Nanobody variants against a bacterial ethanolamine-phosphate cytidylyltransferase

The target was a bacterial ethanolamine-phosphate cytidylyltransferase. The nanobody was modelled against a largely polar site made up of one face of a helix, the loop and strand that follow it, and neighbouring residues from the N-terminal part of the chain.

The target sequence was: MKRILVDMSATLIHHGHIRLLKRASSHGQVVVALTTDDEILKIKGYEPEIPFEERQEILQAMRYVDEVIPAPWLIDNNFLAEHNIDLLVHGDDNSNHVDKDKLLIFPRTQGISSTILRSRVLKVASSLVSS

The starting nanobody sequence was: EVQLVESGGGVVQPGGSLRLSCAASGFSIGSLFMYWYRQAAGIERELIASIKGDDFTKYVDSVKGRFTISRDNSENTMYLQMNSLRAEDTGLYYCAALRQLGGGLSINYWGQGTLVTVSS

Modelled complex:
Amino acid sequence: MKRILVDMSATLIHHGHIRLLKRASSHGQVVVALTTDDEILKIKGYEPEIPFEERQEILQAMRYVDEVIPAPWLIDNNFLAEHNIDLLVHGDDNSNHVDKDKLLIFPRTQGISSTILRSRVLKVASSLVSS
Amino acid sequence: EVQLVESGGGVVQPGGSLRLSCAASGFSIGSLFMYWYRQAAGIERELIASIKGDDFTKYVDSVKGRFTISRDNSENTMYLQMNSLRAEDTGLYYCAALRQLGGGLSINYWGQGTLVTVSS
């Protein structure tokens, strides 16, 4: 059975994450490379709303996820080799540096992202305090 | 404190059937991923079947339709029903469990293996 790596920060989990994981699960064992809090802070300049251990717990409860491992912001061929990964799931916005023959390309779910969810939360919070 | 014990291996003719058992102690199997691996004469174990929850199962193509992974939570035991056995199914069969720890760490627990020999 192939080992399929899906990298994500999953700071705010949404149905696009579920669709991605479900599709990956049809190709083999699903390993989530979950970006650590330190990597998110280093690259994005903020602490995630949900810390690593809690994001791991959520992902590990999903039926499509076999294993969750900590990951750097960018995945390379050495990371794949170290974890015996056969294929890395790649979306159109992924900037990882791995060989093309190790990529499994899935289209993104349109209209959803953690950034969109943050904007929605801010909009709701603003209307609750409007005067 | 976690132990996995396989049983049910043996010698069988091609086309025959065997039922492997993996009895777990020190944890509930219903809370973890459970796996069957096999190792033919050689150096590499192969993941052949997995189960999560009641019915989320996955199989490699070489056993799909012939092998069925299942579990009985009341007996805390996982099973592998192997039908239509072939000579290439010969090997050591291991059960495994993945226990999740904090900090993104996990531990794999392994049984000792049970030998399956398919020969005429």
């Amino acid at each position: 059975m192939k080992r399929i790596l899906v990298d994500m920060s999953a700071t705010l989990i949404h149905h696009g994450h579920i669709r991605l994981l479900k599709r990956a699960s049809s190709h083999g064992q699903v390993v989530v490379a979950l970006t650590t809090d330190d990597e998110i802070l280093k690259i994005k300049g903020y602490e995630p709303e949900i810390p690593f251990e809690e994001r791991q717990e959520i992902l590990q409860a999903m039926r499509y996820v076999d294993e969750v491992i900590p990951a750097p912001w960018l995945i390379d061929n050495n990371f794949l080799a170290e974890h015996n990964i056969d294929l890395l799931v790649h979306g159109d916005d992924n900037s990882n540096h791995v060989d093309k023959d190790k990529l499994l390309i899935f289209p993104r779910t349109q209209g959803i992202s953690s950034t969109i969810l943050r904007s929605r939360v801010l909009k709701v919070a603003s209307s609750l305090v409007s005067s | 404190e976690v132990q996995l014990v396989e049983s049910g291996g043996g010698v069988v003719q091609p086309g025959g059937s065997l039922r492997l058992s993996c009895a777990a102690s020190g944890f509930s199997i219903g809370s973890l991923f459970m796996y069957w691996y096999r190792q033919a004469a050689g150096i590499e174990r192969e993941l052949i079947a997995s189960i999560k929850g009641d019915d989320f199962t996955k199989y490699v193509d070489s056993v799909k339709g012939r092998f069925t992974i299942s579990r009985d939570n009341s007996e805390n035991t996982m099973y592998l029903q192997m039908n239509s056995l072939r000579a290439e199914d010969t090997g050591l069969y291991y059960c495994a469990a993945l226990r999740q720890l904090g900090g993104g760490l996990s531990i794999n627990y392994w049984g000792q293996g049970t030998l399956v020999t398919v020969s005429s």

All structures here were computer models, and the effects on binding were predicted from them, not measured. Residues are numbered sequentially along each chain, without an antibody numbering scheme.

In the starting model, the binder's CDR3 ran along target E53, Q56 and Q60, while F33 of CDR1 lay against target V65 and D66. In CDR2, K52 hydrogen-bonded to the target backbone at Q60, M62 and V65, and D55 and K58 formed salt bridges with target R63 and D66, respectively. Framework residue L47 met target M1 and Q29. Each step made one substitution in the incumbent, the best binder up to that point, and was judged against it.

Step 1, F33Y in CDR1, was predicted to be damaging. The phenylalanine had rested on target V65 and D66, whereas the tyrosine variant could not be placed with confidence. The added hydroxyl may have been hard to accommodate in a partly enclosed position.

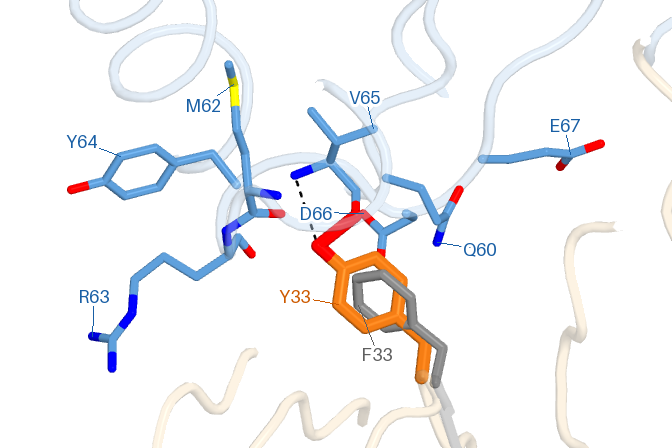
F33Y is shown near target Q60 and M62 through E67, with the old side chain in gray, the new one in orange and target residues in blue. Each close-up shows one of several predicted models, with close polar atoms joined by dashes; only those that persist from model to model count as bonds in the text.

In step 2, L98Y in CDR3 scored below the incumbent. Leucine had lain against target E67, and no reliable pose emerged with tyrosine. A large, rigid ring was perhaps too much for the space beside this strand.

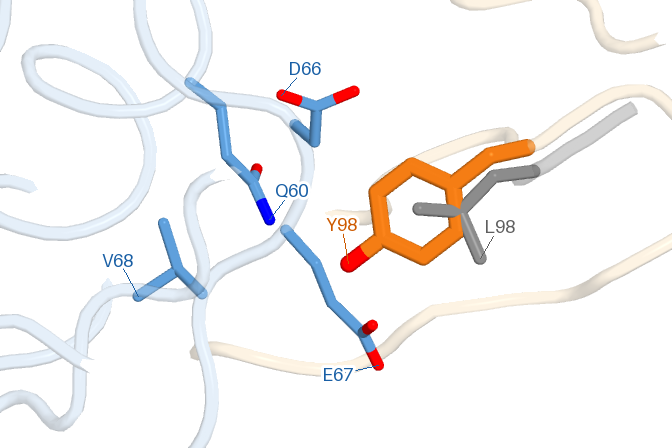
L98Y is laid onto the earlier design's pose, beside target Q60, D66, E67 and V68.

G104F, the CDR3 substitution in step 3, gave a poorer predicted binder. The glycine backbone had hydrogen-bonded to target Q56, but the variant's placement was uncertain. Glycine lets a main chain approach a helix closely, which a phenyl ring could prevent.

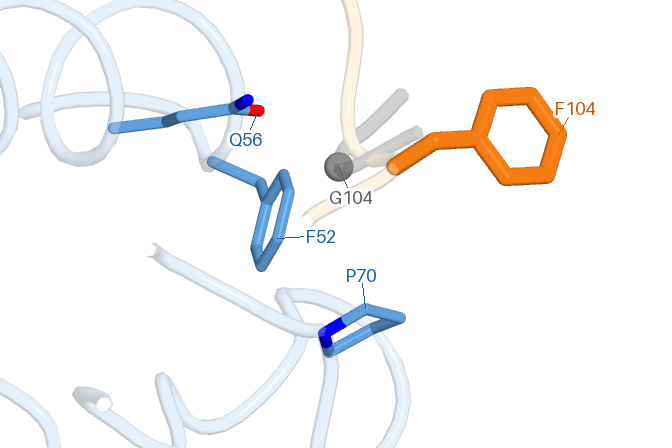
G104F is superimposed on the earlier pose, with target F52, Q56 and P70.

Step 4 made K58Q in CDR2, and the predicted effect was negative. Besides pairing with target D66, the lysine had contacted M1 and donated a hydrogen bond to the G28 backbone. The variant gave no dependable pose, but a shorter, neutral glutamine could not have kept the salt bridge.

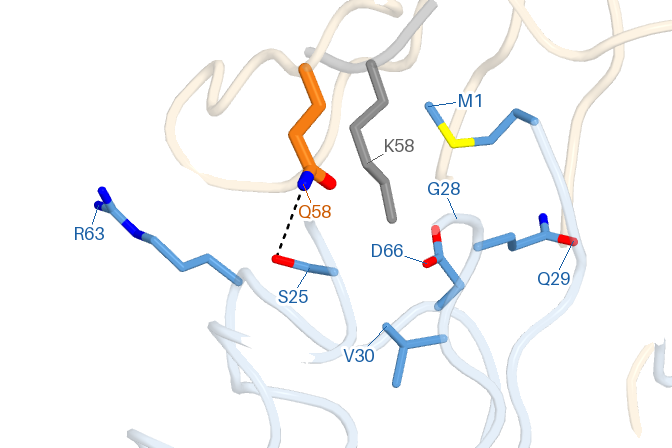
K58Q is shown among target residues including M1, G28 and D66.

With G103F in step 5, the nanobody was less likely to bind, by the model. This CDR3 glycine had made a backbone hydrogen bond to target E53, and the variant had no well-defined docking. As at its neighbour, added bulk may have kept the loop from settling against the helix.

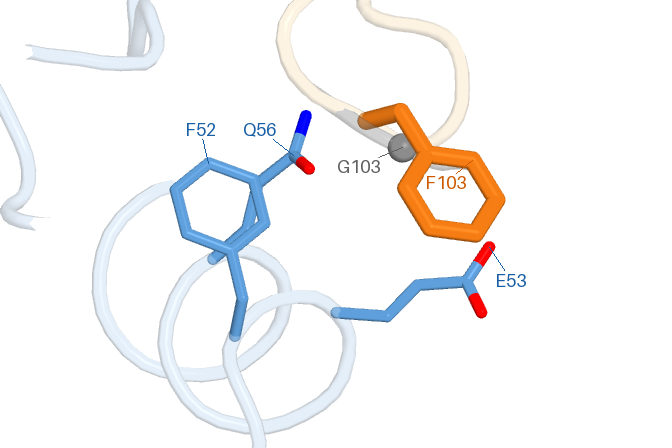
G103F appears beside target F52, E53 and Q56.

Step 6, Y35A in CDR1, scored below the incumbent. The tyrosine had only grazed target Q29 and D66, yet without it the complex could not be modelled confidently. Such light contacts do not explain the result, although the ring may have supported nearby binder residues.

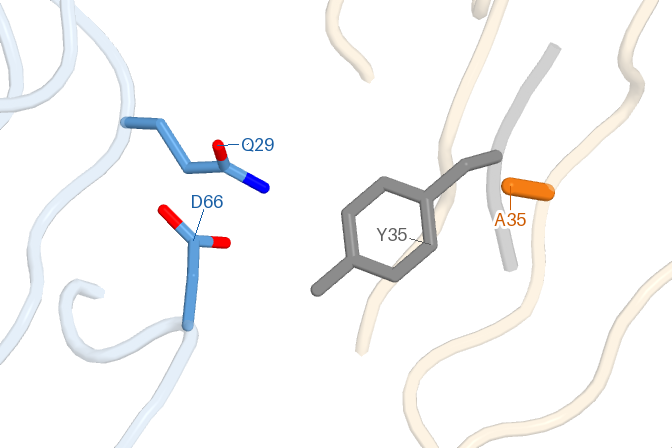
Y35A is shown with target Q29 and D66.

The predicted effect of G104A in step 7 was negative. The backbone hydrogen bond to target Q56 could no longer be assessed, because the pose was unreliable. That a single methyl group was unfavourable suggested either very little room or a backbone conformation suited to glycine.

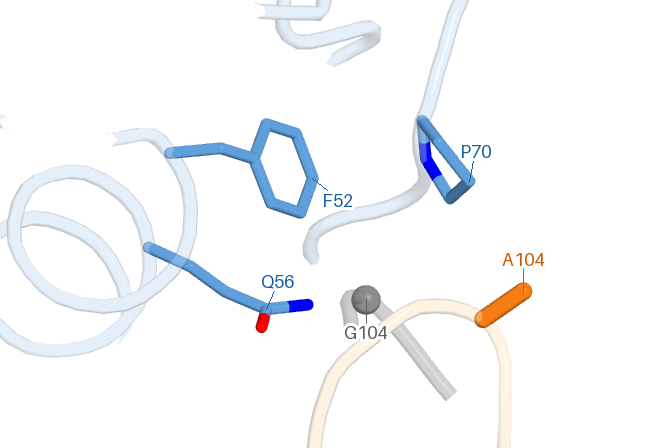
G104A is drawn near target F52, Q56 and P70.

Step 8 introduced L98K, which was predicted to be damaging. Lysine might in principle have turned the leucine's contact with target E67 into a salt bridge, but no convincing pose emerged. The position seemed to need nonpolar packing more than a complementary charge.

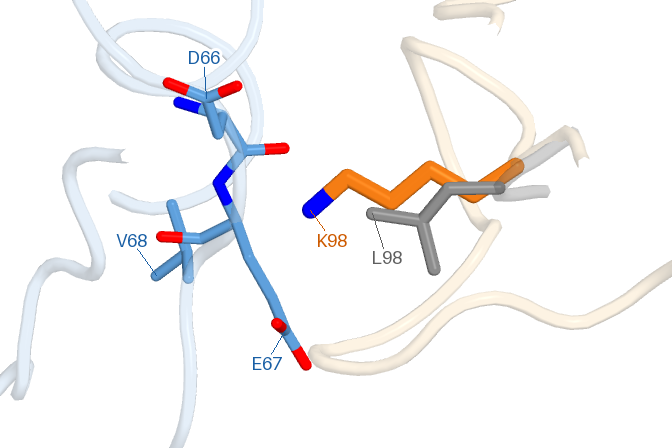
L98K is overlaid on the earlier pose, next to target D66, E67 and V68.

In step 9, F56E in CDR2 made a poorer predicted binder. The ring had leaned on target R63 and Y64, and the glutamate variant could not be located reliably. Arginine and tyrosine both offer flat surfaces to an aromatic ring, and a possible charge pair with R63 apparently did not replace that packing.

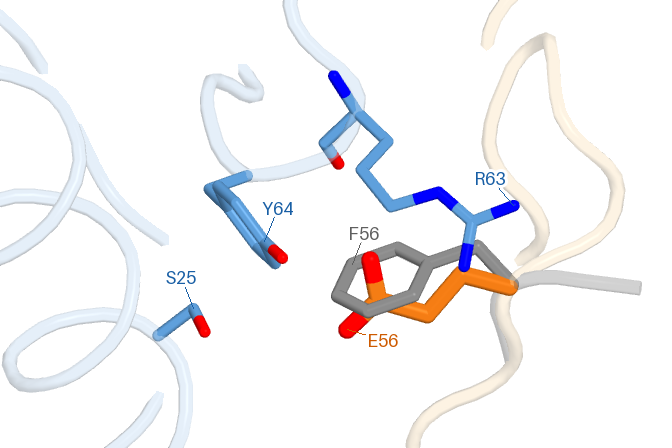
F56E is placed on the earlier pose, with target S25, R63 and Y64.

G104V scored below the incumbent in step 10. Where glycine had bonded through its backbone to target Q56, valine left the docking unresolved. Small, branched and aromatic replacements had now all fared worse, pointing to a need for glycine itself. The starting design remained the incumbent.

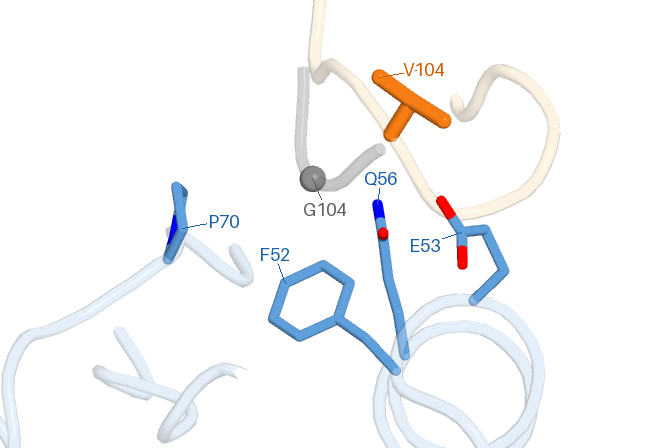
G104V is laid onto the earlier pose, near target F52, E53, Q56 and P70.

Step 11, N108Y in CDR3, was predicted to be strongly advantageous. Asparagine had made no persistent contact with the target, whereas tyrosine hydrogen-bonded to target E67, and binder S106 came to rest against the same glutamate. The longer side chain probably spanned a gap that asparagine could not, helping to anchor this part of CDR3 on the strand. The N108Y variant became the incumbent.

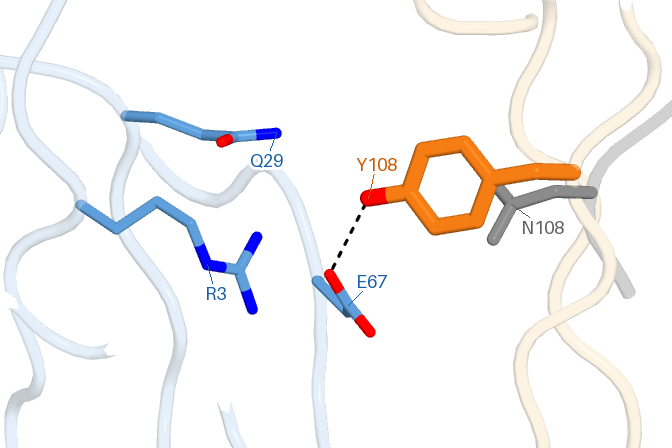
N108Y is shown with target R3, Q29 and E67.

Step 12 made K58Q on the N108Y background, and it scored far below the incumbent. Glutamine still touched target M1, but it hydrogen-bonded to the backbone of S25 in place of G28, and its link to D66 was gone. Binder K52 took up a salt bridge with D66 while losing its bonds to the target backbone at Q60 and M62. Removing one charge thus appeared to disturb both lysine sites.

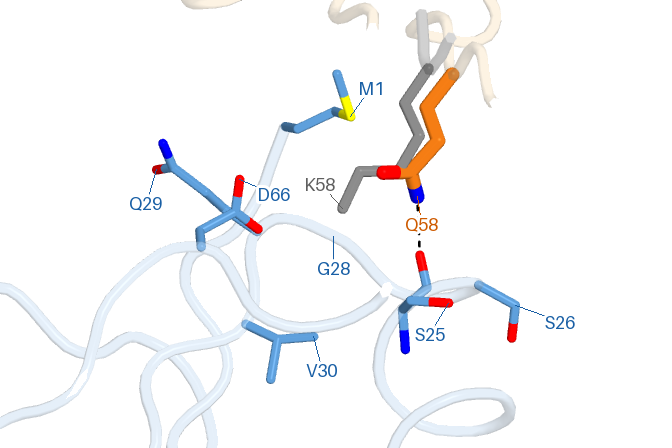
K58Q is drawn among target residues including M1, S25, G28 and D66.

In step 13, F33I gave a better predicted binder. Phenylalanine had contacted target V65 and D66, while isoleucine touched only D66, so its own contacts do not account for the gain. A more compact nonpolar side chain may have let its neighbours seat better. In this model, binder Y35 hydrogen-bonded to target Q29 and D66, and binder Y108 to target R3, Q29 and E67. F33I/N108Y was carried forward.

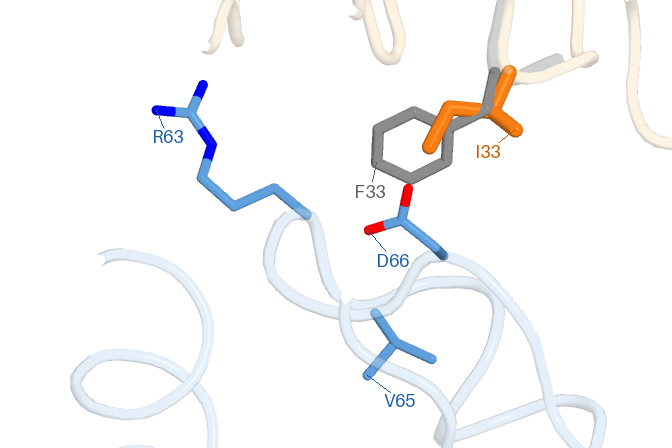
F33I appears beside target R63, V65 and D66.

L98Y, made on this background in step 14, had a strongly negative predicted effect. Tyrosine lay against target E67 as leucine had, but its surroundings changed. Binder Q100 gave up its packing against target E67 and V68 and engaged Q56, and binder Y35 lost its hydrogen bond to target D66. The ring seemed to keep its own contact at the expense of its neighbours.

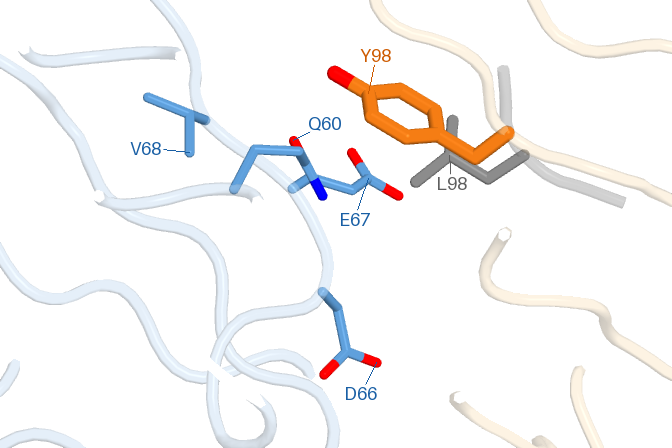
L98Y is shown next to target Q60, D66, E67 and V68.

Step 15, L101T in CDR3, was predicted to be tolerated, scoring about level with the incumbent. Both residues hydrogen-bonded to target Q56 through the main chain, which may explain why the side chain mattered little. Binder Y108 lost its bond to target R3 and its packing against E67, with no clear net cost. The incumbent kept L101.

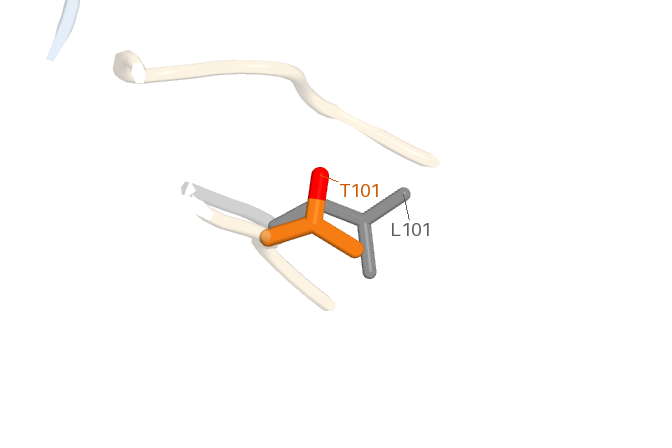
L101T is shown with no target residue close enough to be drawn.

With K58Y in step 16, the nanobody was far less likely to bind, by the model. The lysine's contacts with target M1, G28 and D66 gave way to an uncertain pose. Tyrosine, like glutamine, can donate a hydrogen bond but carries no positive charge, which supported the inference that the charge mattered here.

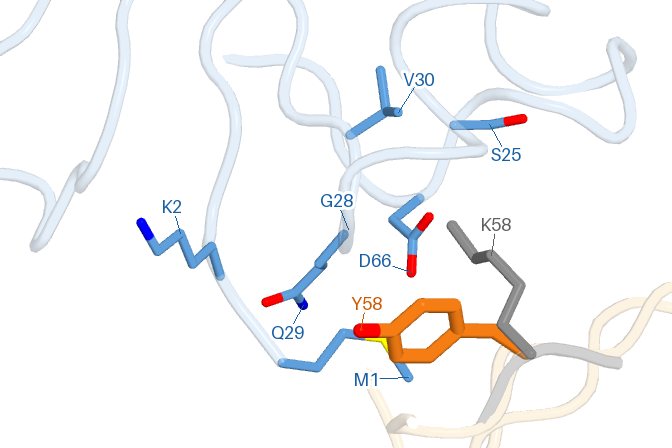
K58Y is superimposed on the earlier pose, among target residues including M1, G28 and D66.

Step 17, I33N, scored below the incumbent. Asparagine replaced the isoleucine's packing against target D66 with a hydrogen bond to that residue's backbone. Meanwhile, binder Y35 lost its bond to D66, binder K52 its bond to the target Q60 backbone, and binder F56 its contact with target Y64. The new polar contact apparently did not repay these losses.

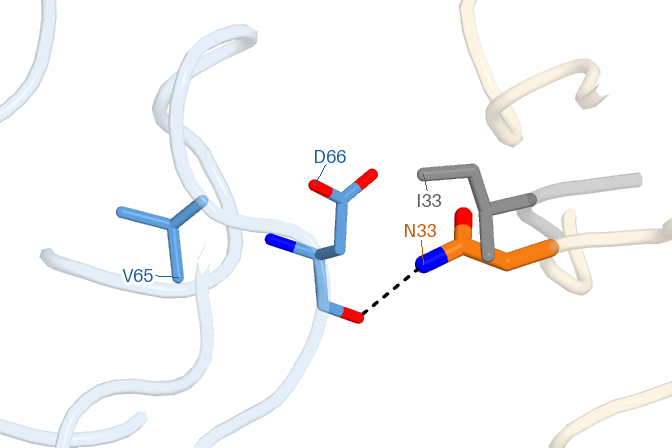
I33N is drawn with target V65 and D66.

The best design overall was F33I/N108Y, which scored far above the start and had a confidently predicted interface.

Its sequence was: EVQLVESGGGVVQPGGSLRLSCAASGFSIGSLIMYWYRQAAGIERELIASIKGDDFTKYVDSVKGRFTISRDNSENTMYLQMNSLRAEDTGLYYCAALRQLGGGLSIYYWGQGTLVTVSS

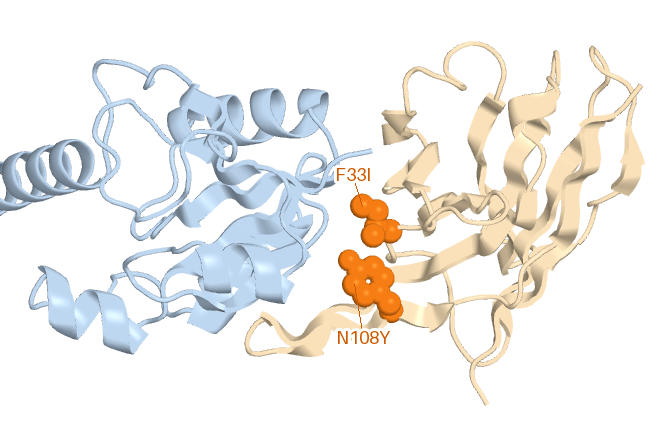
The whole final complex is shown with the target in pale blue, the binder in pale orange and the side chains changed by F33I/N108Y as orange spheres.

For this target, the predictions favoured a binder that gathered around D66 and E67 while holding the preceding loop and helix. The largest gain came from tyrosine at binder position 108, long enough to hydrogen-bond to target E67. Position 58 favoured lysine opposite target D66, and position 33 a nonpolar side chain, with isoleucine ahead of phenylalanine. Tyrosine was preferred at 35, phenylalanine at 56 against target R63 and Y64, and leucine at 98 against E67. Glycines at 103 and 104 suited the close approach to the helix, whereas 101 accepted leucine or threonine. Binder L47, K52, D55, Q100 and S106 also contributed modelled contacts, but were not varied.

The predictions argued against removing the charge at 58, placing tyrosine or asparagine at 33, trimming 35 to alanine, putting an aromatic ring at 98 or 103, or adding even a small side chain at 104. They also disfavoured trading the nonpolar residues at 56 and 98 for charged ones, even with an opposite charge close by on the target.